# Side-chain swaps in a minibinder against bacterial NIPSNAP

The target is a bacterial NIPSNAP protein: MIIEQRTYDFHPGAIPKFFNIYEETGARELQMRILGNLVGYYMTELGPLNQTVHLWGYASLDDRAARRTALMQEDVWRGFLGQILPLLQRQESKILLPQPFSPIPGKQ

The starting design is a 64-residue minibinder: PTVREILEKYGFEEDMIEMFEELVAFAQEKNPAKEKVKELLREFFKNGGHSEEALQMILDIIDN

Modelled complex:
């Protein structure tokens, strides 16, 4: 299993609007259904502010590629990306390997 | 030049470039989405203080 960590870096004050759009467009439900394994979704409280951090589990890089391709075929998702674009300053992602002692979902 | 080549020249990072590529493709494929995507791109460049020259090059790709 692999974990993708995605970080969105927002303009100050933009996160509440992002979450409203995320819910109102149906993008949150769609993303959770198609990607299939949301491990955690967080917002920074201290440190670098105006960031969300979200973690997604996949069986493999091939599984990730297939699921993200399916997501990008959805007009709801593509429209959602457009609506949130002006709220973003940057975004970043990285692939993480779960360690044996980590209490990651699906690793018992 | 491609969307990617333009954005690389103006210093955008890979994950942002990928998002732009998808949005430009969406605007090119779906005529009803085209003007909305262009409006949102203008807003992004304004909010981030990005190059107006880069913006116009991206908008020209959508219209062609």
């Amino acid at each position: 299993m692999i974990i993708e960590q995605r970080t969105y870096d927002f303009h100050p004050g933009a996160i509440p609007k992002f979450f409203n759009i995320y819910e109102e467009t149906g993008a949150r439900e769609l993303q959770m259904r198609i990607l299939g394994n949301l491990v955690g979704y967080y917002m920074t409280e201290l440190g670098p502010l105006n960031q969300t951090v979200h973690l997604w589990g996949y069986a493999s890089l091939d599984d990730r590629a297939a699921r993200r391709t399916a997501l990008m075929q959805e007009d709801v998702w593509r429209g959602f990306l457009g609506q949130i674009l002006p709220l973003l300053q940057r975004q970043e992602s990285k692939i993480l390997l779960p360690q044996p002692f980590s209490p990651i979902p699906g690793k018992q | 030049p491609t969307v990617r080549e333009i954005l690389e020249k103006y210093g955008f990072e890979e994950d942002m470039i990928e998002m732009f590529e998808e949005l430009v493709a969406f605007a090119q494929e779906k005529n009803p989405a085209k003007e909305k995507v262009k409006e949102l791109l203008r807003e992004f460049f304004k909010n981030g203080g990005h190059s107006e020259e880069a913006l116009q090059m991206i908008l020209d790709i959508i219209d062609n």

The binder's second and third helices lie against a largely helical stretch of the target, where charged Asp75 and Arg78 sit beside nonpolar Met72, Leu81, Leu85 and Pro86. The site continues through Leu88 into a strand running from Gln89 to Ser93, with target Arg6 and His11 nearby.

All structures and binding effects here are inferred by computation, not observed in experiments. In each round, a script makes one or more swaps in the current lead, the best design so far, and the variant is compared with that lead.

## Round 1: Leu23Phe

Binder Leu23, in the second helix, rests against target Leu81, Gly82 and Leu85. With phenylalanine here, predicted affinity is much lower. The model finds no reliable bound arrangement, possibly because a rigid aromatic ring cannot fit so close to the target helix.

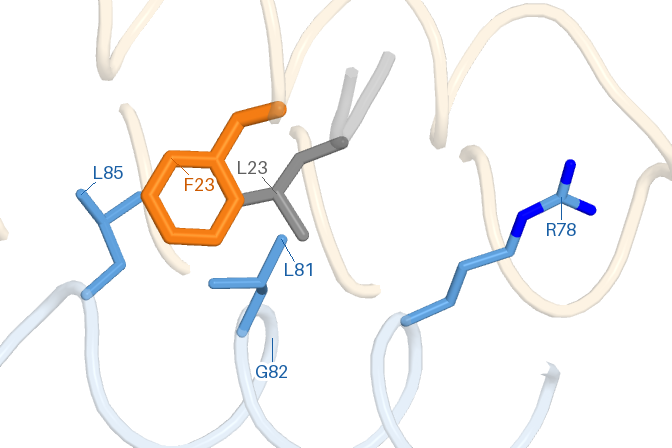
Leu23Phe, with the old side chain in gray, the new one in orange, and target Arg78, Leu81, Gly82 and Leu85 in blue. Throughout, dashed lines are the polar contacts of just the one model drawn; some don't hold up in repeat predictions, and the text doesn't count them.

## Round 2: Met16Glu/Glu29Asp

In the binder's second helix, Met16 lies against target Arg90 and Gln91, while Glu29 forms a salt bridge with target Arg78. The pair of swaps is strongly disfavored by the calculation, and the binder's placement becomes uncertain. Putting a charge at a packing position could be costly, as could shortening the acid that reaches Arg78, but their effects cannot be separated.

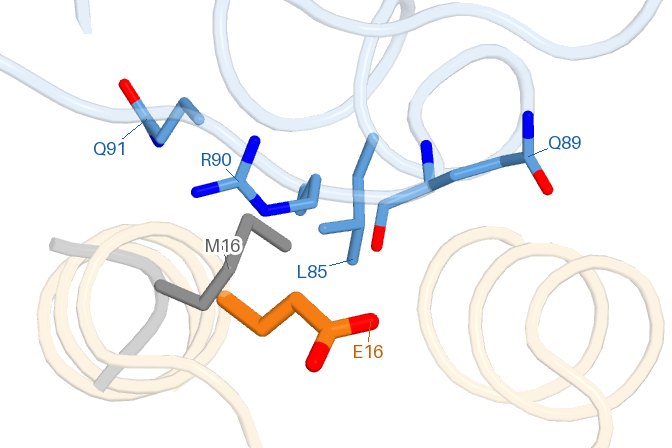
Met16Glu, overlaid on the earlier design's pose, near target Leu85, Gln89, Arg90 and Gln91.

## Round 3: Glu29Asp/Phe44Met

Binder Glu29, the partner of target Arg78, now changes together with Phe44, a third-helix residue covering target Leu85 and Pro86. By the model, this variant is far less likely to bind. No dependable complex emerges. Glu29Asp is common to this round and the previous one, though trading a broad ring for flexible methionine may also matter.

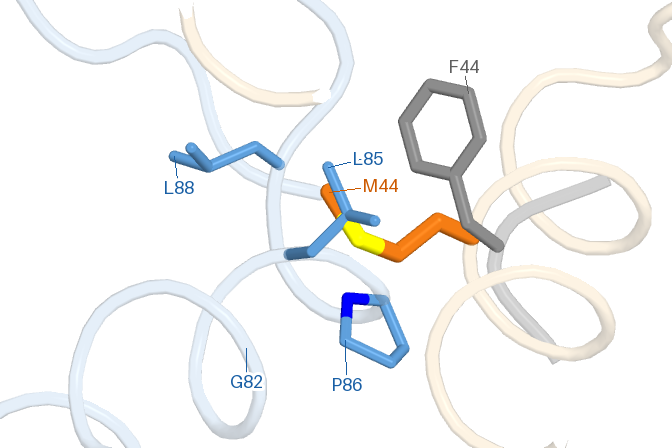
Phe44Met, overlaid on the earlier design's pose, with target Gly82, Leu85, Pro86 and Leu88.

## Round 4: Phe26Gly/Pro32Glu

Binder Phe26 reaches from the second helix to target Asp75, Arg78 and Gly79. Binder Pro32, early in the third helix, has no lasting contact with the target. Computed binding goes down sharply, leaving no trustworthy pose to inspect. Glycine removes the whole aromatic side chain and tends to destabilize helices, which makes it a plausible cause, although this round alone cannot assign blame.

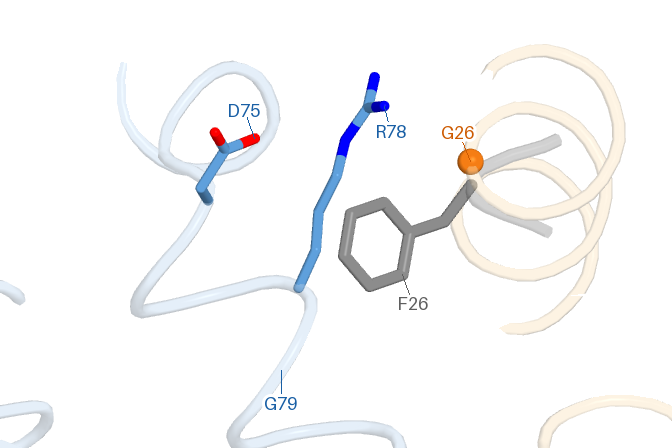
Phe26Gly beside target Asp75, Arg78 and Gly79.

## Round 5: Glu22Val

Glu22, in the binder's second helix, touches target Met72 and makes a salt bridge with target Arg78. The valine variant is expected to be a stronger binder, and it becomes the current lead.

Val22 packs against target Met72, Arg78 and Leu81, while binder Asp15 loses a backbone hydrogen bond to target Gln91. A small nonpolar group probably suits this partly greasy spot better than an acid does. Arginine has a hydrocarbon stem as well as a charged tip, so it can offer a packing surface too.

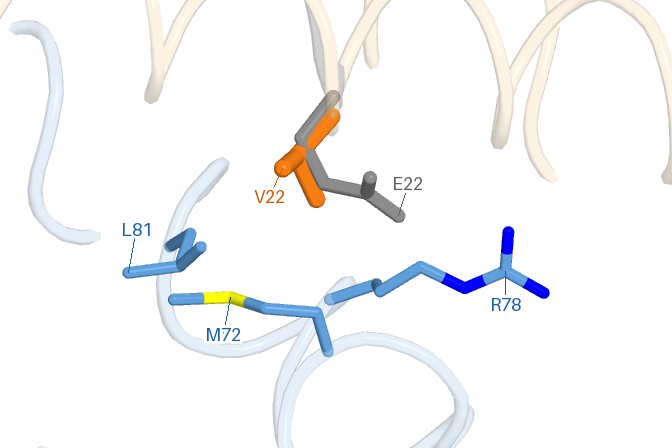
Glu22Val among target Met72, Arg78 and Leu81.

## Round 6: Leu41Tyr

Binder Leu41 contacts target Leu85 from the third helix. Tyrosine is heavily disfavored by the calculation, and the complex can no longer be modelled with confidence. Its larger ring and polar hydroxyl may be hard to accommodate where the binder's helices meet the target.

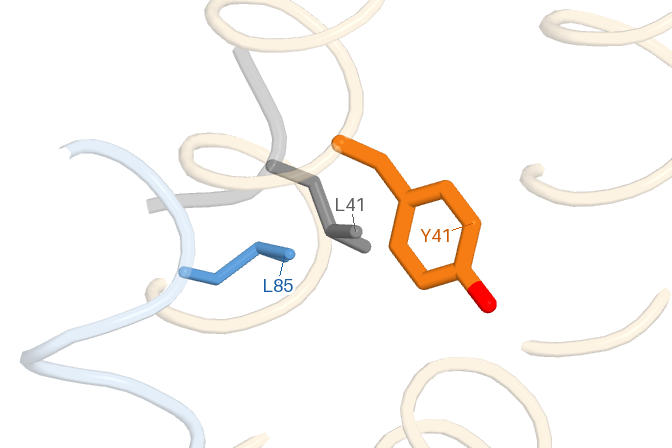
Leu41Tyr next to target Leu85.

## Round 7: Glu29Gln

This swap replaces binder Glu29, which pairs with target Arg78, with a neutral residue of nearly the same shape. Predicted affinity is far lower. Gln29 only grazes Arg78, and binder Phe26 loses contact with target Asp75 and Gly79. The charge therefore seems important, perhaps because the salt bridge also holds the neighboring ring in place.

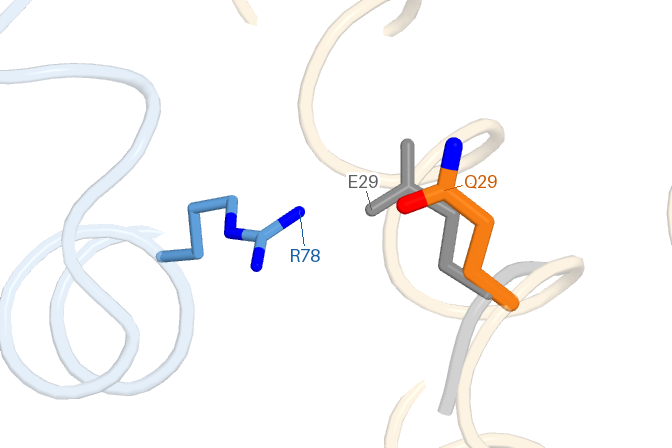
Glu29Gln and target Arg78.

## Round 8: Met19Tyr

From the second helix, binder Met19 extends into a hydrophobic patch formed by target Leu81, Ile84, Leu85 and Leu88. With tyrosine, computed binding drops steeply.

Tyr19 still touches those leucines and hydrogen-bonds to the Leu81 backbone, and binder Asp15 regains its bond to target Gln91. However, binder Leu23 comes away from target Leu81 and Leu85, and Asp15 loses a salt bridge that it makes with target Arg6 in the current lead. The ring appears to gain its contacts at its neighbors' expense.

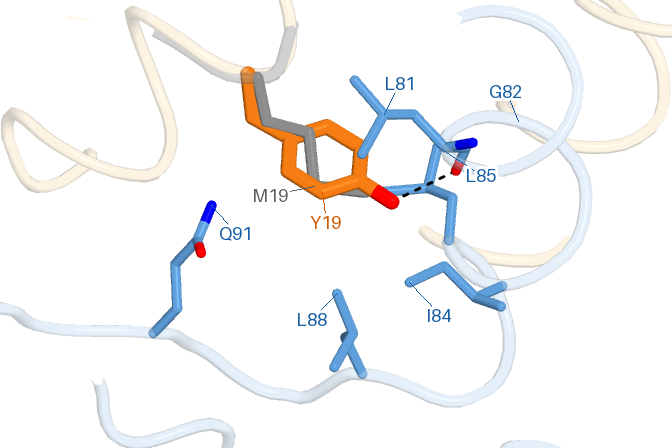
Met19Tyr with target Leu81, Ile84, Leu85, Leu88 and Gln91.

## Round 9: Met19Arg

Binder Met19 now gives way to arginine, facing the same cluster of target leucines and Ile84. The model rates this design much less likely to bind and cannot settle on a placement for it. Arginine is long and flexible like methionine, but burying its charge among nonpolar groups is probably too expensive.

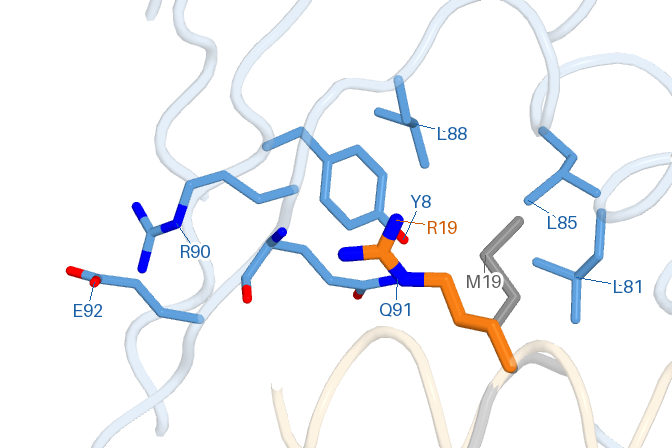
Met19Arg, overlaid on the earlier design's pose, near target Tyr8, Leu81, Leu85, Leu88 and Gln91.

## Round 10: Met16Tyr

Binder Met16 lies along the target strand at Arg90 and Gln91. The tyrosine version is expected to be a much weaker binder.

Tyr16 touches target Leu85, Gln89, Arg90 and Gln91 and hydrogen-bonds to the backbone of Gln89 and Arg90. Next door, binder Asp15 loses its packing against target Glu92 and its hydrogen bonds to Ser93. As in round 8, a bulky residue may be displacing interactions worth more than those it adds.

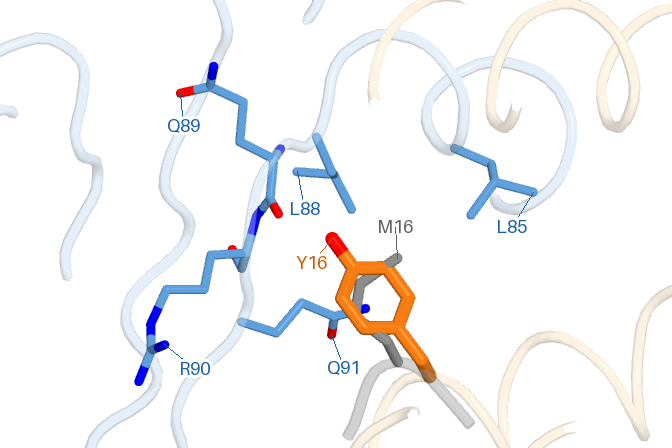
Met16Tyr alongside target Leu85, Leu88, Gln89, Arg90 and Gln91.

## Round 11: Phe26Leu/Glu43Ile

Binder Phe26 covers target Asp75, Arg78 and Gly79, and binder Glu43 meets target Pro86 from the third helix. Together the swaps give much lower predicted affinity.

Leu26 reaches only Arg78, while Ile43 stays on Pro86. Binder Leu40, Leu41 and Phe44 lose contact with target Gln83, Leu85 and Pro86, respectively. This suggests a shift of the third helix, which either swap could cause.

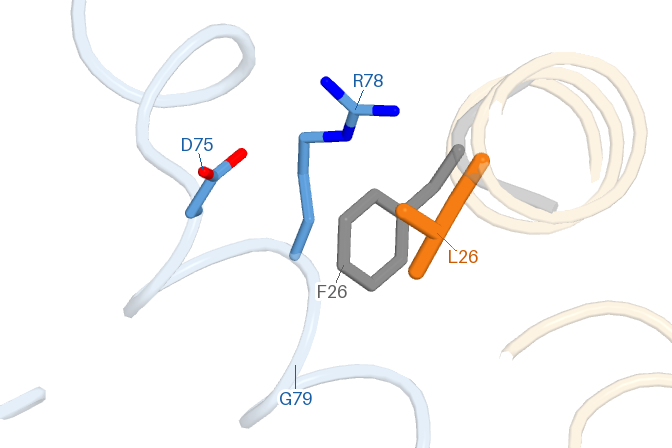
Phe26Leu opposite target Asp75, Arg78 and Gly79.

## Round 12: Pro32Glu

Binder Pro32, which makes no persistent contact with the target, now changes by itself. The swap is favored by the calculation and joins Glu22Val in the current lead.

Glu32 has no steady partner on the target either, so contacts do not explain the gain; an effect on the binder's fold or charge is possible. The result also points to Phe26Gly as the likelier problem in round 4.

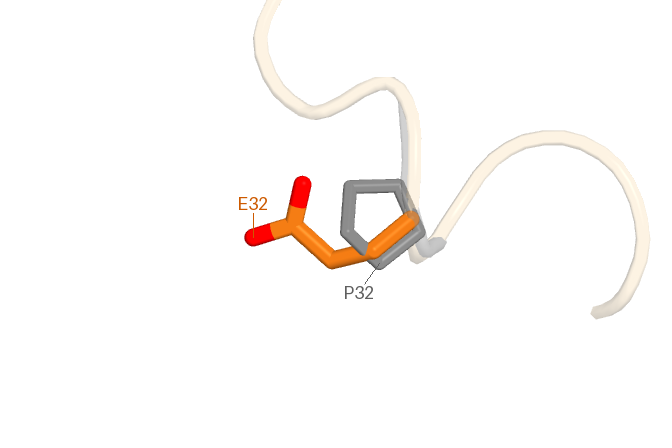
Pro32Glu, with no target residue near enough to be drawn.

## Round 13: Phe44Tyr/Gly48Leu

In the binder's third helix, Phe44 sits over target Leu85 and Pro86, and Gly48 just brushes target His11. Computed binding goes down.

Tyr44 keeps Leu85 and hydrogen-bonds to the backbone of target Gln89, but leaves Pro86. Leu48 meets target His11 and Gln89, while binder Asn47 loses His11 and binder Leu40 loses target Gln83. The added bulk may disturb the helix's fit, though neither swap is tested alone.

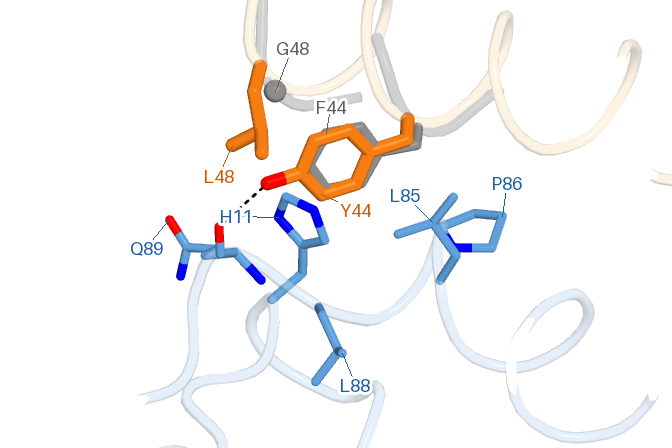
Phe44Tyr/Gly48Leu with target His11, Leu85, Pro86, Leu88 and Gln89.

## Round 14: Asp15Arg/Met16Tyr

Binder Asp15, early in the second helix, pairs with target Arg6, touches Gln91 and Glu92, and hydrogen-bonds to Ser93. Binder Met16 rests on target Arg90 and Gln91. The double swap is far less likely to bind, by the model, and yields no convincing complex. Arg15 could repel target Arg6, but Met16Tyr was already strongly disfavored alone, so the arginine's share is unknown.

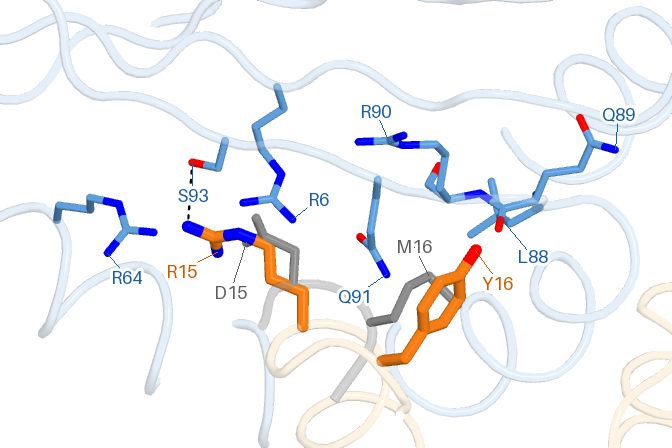
Asp15Arg/Met16Tyr near target Arg6, Arg64, Arg90, Gln91 and Ser93.

## Round 15: Met19Leu

Leucine keeps binder position 19 nonpolar, where methionine contacts target Leu81, Ile84, Leu85 and Leu88. Predicted affinity is lower, though the penalty is milder than for tyrosine or arginine.

Leu19 reaches only Leu81 and Leu85, and binder Val22 slips off target Leu81. Binder Asp15 regains its backbone bond to target Gln91 but loses the Arg6 salt bridge and a hydrogen bond to Ser93. Methionine's longer, unbranched chain seems to fit this patch best.

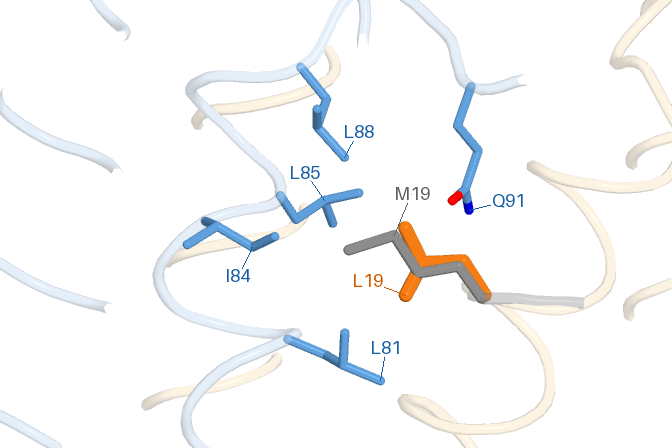
Met19Leu facing target Leu81, Ile84, Leu85, Leu88 and Gln91.

## Round 16: Met16His

Histidine takes the place of binder Met16 against target Arg90 and Gln91. The calculation disfavors it by a wide margin.

His16 makes only glancing contact with target Leu85, Leu88 and Gln89. Binder Asp15 gains a hydrogen bond to the backbone of target Gln91 but loses Arg6, Glu92 and the Ser93 backbone. Both rings tried at position 16 unsettle Asp15, which suggests that a flexible nonpolar chain fits better.

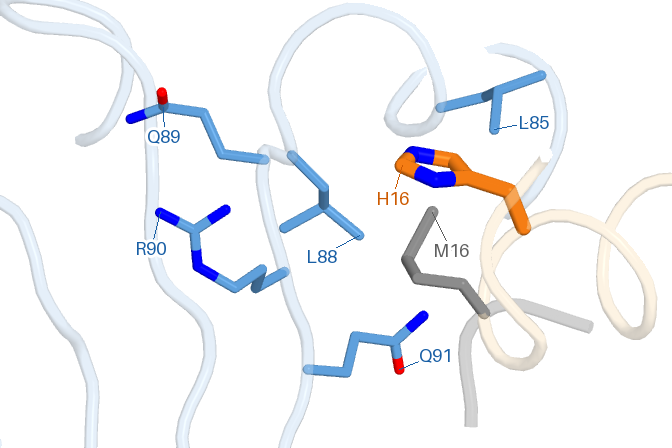
Met16His beside target Leu85, Leu88, Gln89, Arg90 and Gln91.

## Round 17: Phe20Ile/Leu40Asn

Binder Phe20, in the second helix, touches target Leu85. Binder Leu40, in the third, lies over target Gly82, Gln83 and Pro86. Computed binding goes up, and both swaps enter the current lead.

Ile20 keeps the Leu85 contact, while Asn40 sits against Gly82 and hydrogen-bonds to its backbone. Binder Met16 trades target Gln91 for Leu88, binder Met19 leaves target Ile84, and binder Glu13 loses its salt bridge to target Arg90. Glycine leaves its backbone accessible, which may suit an amide partner, but the gain could come from either swap.

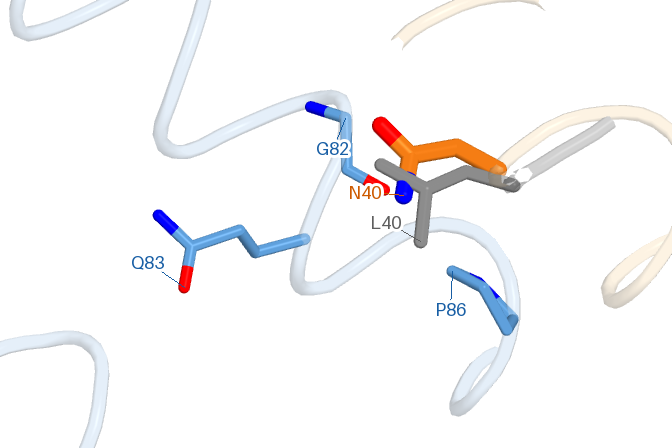
Leu40Asn with target Gly82, Gln83 and Pro86.

## Round 18: Asn40Gln

Binder Asn40, hydrogen-bonded to the backbone of target Gly82, is lengthened by one carbon. Predicted affinity is about the same, so the current lead keeps asparagine.

Gln40 makes the same bond and packing contact. Binder Glu13 and Phe26 regain target Arg90 and Gly79, respectively, while binder Ile20 loses target Leu85. Either amide length appears to serve.

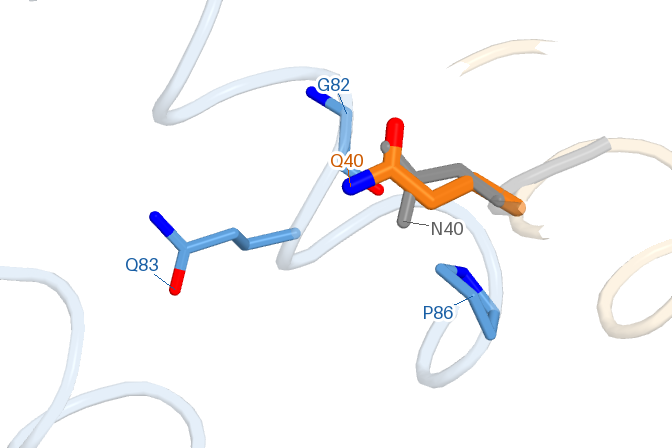
Asn40Gln next to target Gly82, Gln83 and Pro86.

## Round 19: Asp15Pro

In the current lead, binder Asp15 pairs with target Arg6, hydrogen-bonds to Gln91 and Ser93, and lies against Gln91 and Glu92. With proline, computed binding is essentially unchanged, and the swap is not carried forward.

Pro15 retains only the packing against Gln91 and Glu92, and binder Glu13 again pairs with target Arg90. Proline often fits well at the start of a helix, so its rigidity and the restored salt bridge may offset the lost polar contacts.

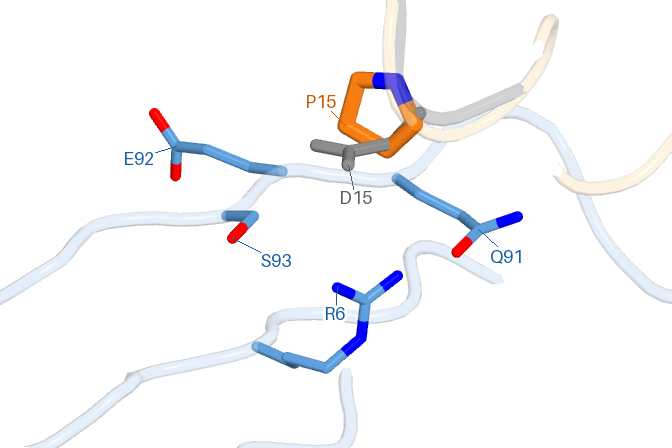
Asp15Pro near target Arg6, Gln91, Glu92 and Ser93.

## The top-ranked design: Phe20Ile/Glu22Val/Pro32Glu/Leu40Asn

The design from round 17 ranks highest, with a confidently modelled interface and much higher predicted affinity than the start.

Its sequence is: PTVREILEKYGFEEDMIEMIEVLVAFAQEKNEAKEKVKENLREFFKNGGHSEEALQMILDIIDN

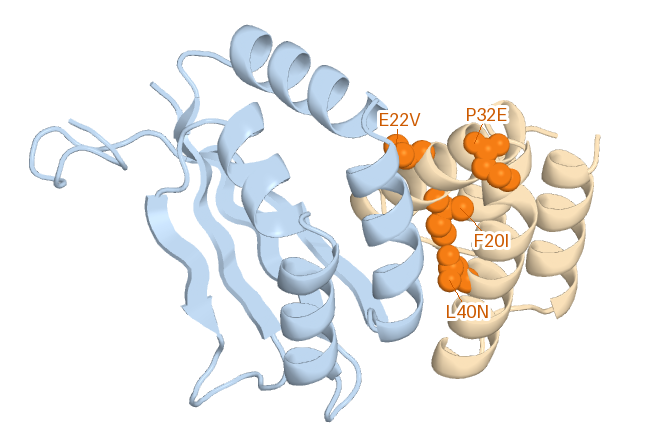
The whole final complex, with the target in pale blue, the binder in pale orange and the side chains that differ from the start as orange spheres.

## What this target wants from a binder

The predictions favor a closely fitted nonpolar center over target Leu81, Leu85, Pro86 and Leu88. On the binder, that means flexible methionines at 16 and 19 and leucine at 23, with isoleucine accepted at 20. Phenylalanines at 26 and 44 also look worth keeping, although that evidence comes from paired swaps.

Around target Arg78, the model prefers a small hydrophobic residue at binder position 22 and negatively charged glutamate at 29. The top design also pairs binder Lys30 with target Asp75, and uses binder Asn40 and Asn47 to hydrogen-bond to the target backbone at Gly82 and Pro86. Binder position 40 takes either amide, 15 takes aspartate or proline, and glutamate is preferred to proline at 32, away from the interface.

The calculations argue against rings at binder positions 16, 19, 23 and 41, a positive charge at 19, and removing the charge at 29. They also warn against judging a swap by its own new contacts: a side chain that adds a hydrogen bond while dislodging its neighbors can lower predicted affinity a great deal.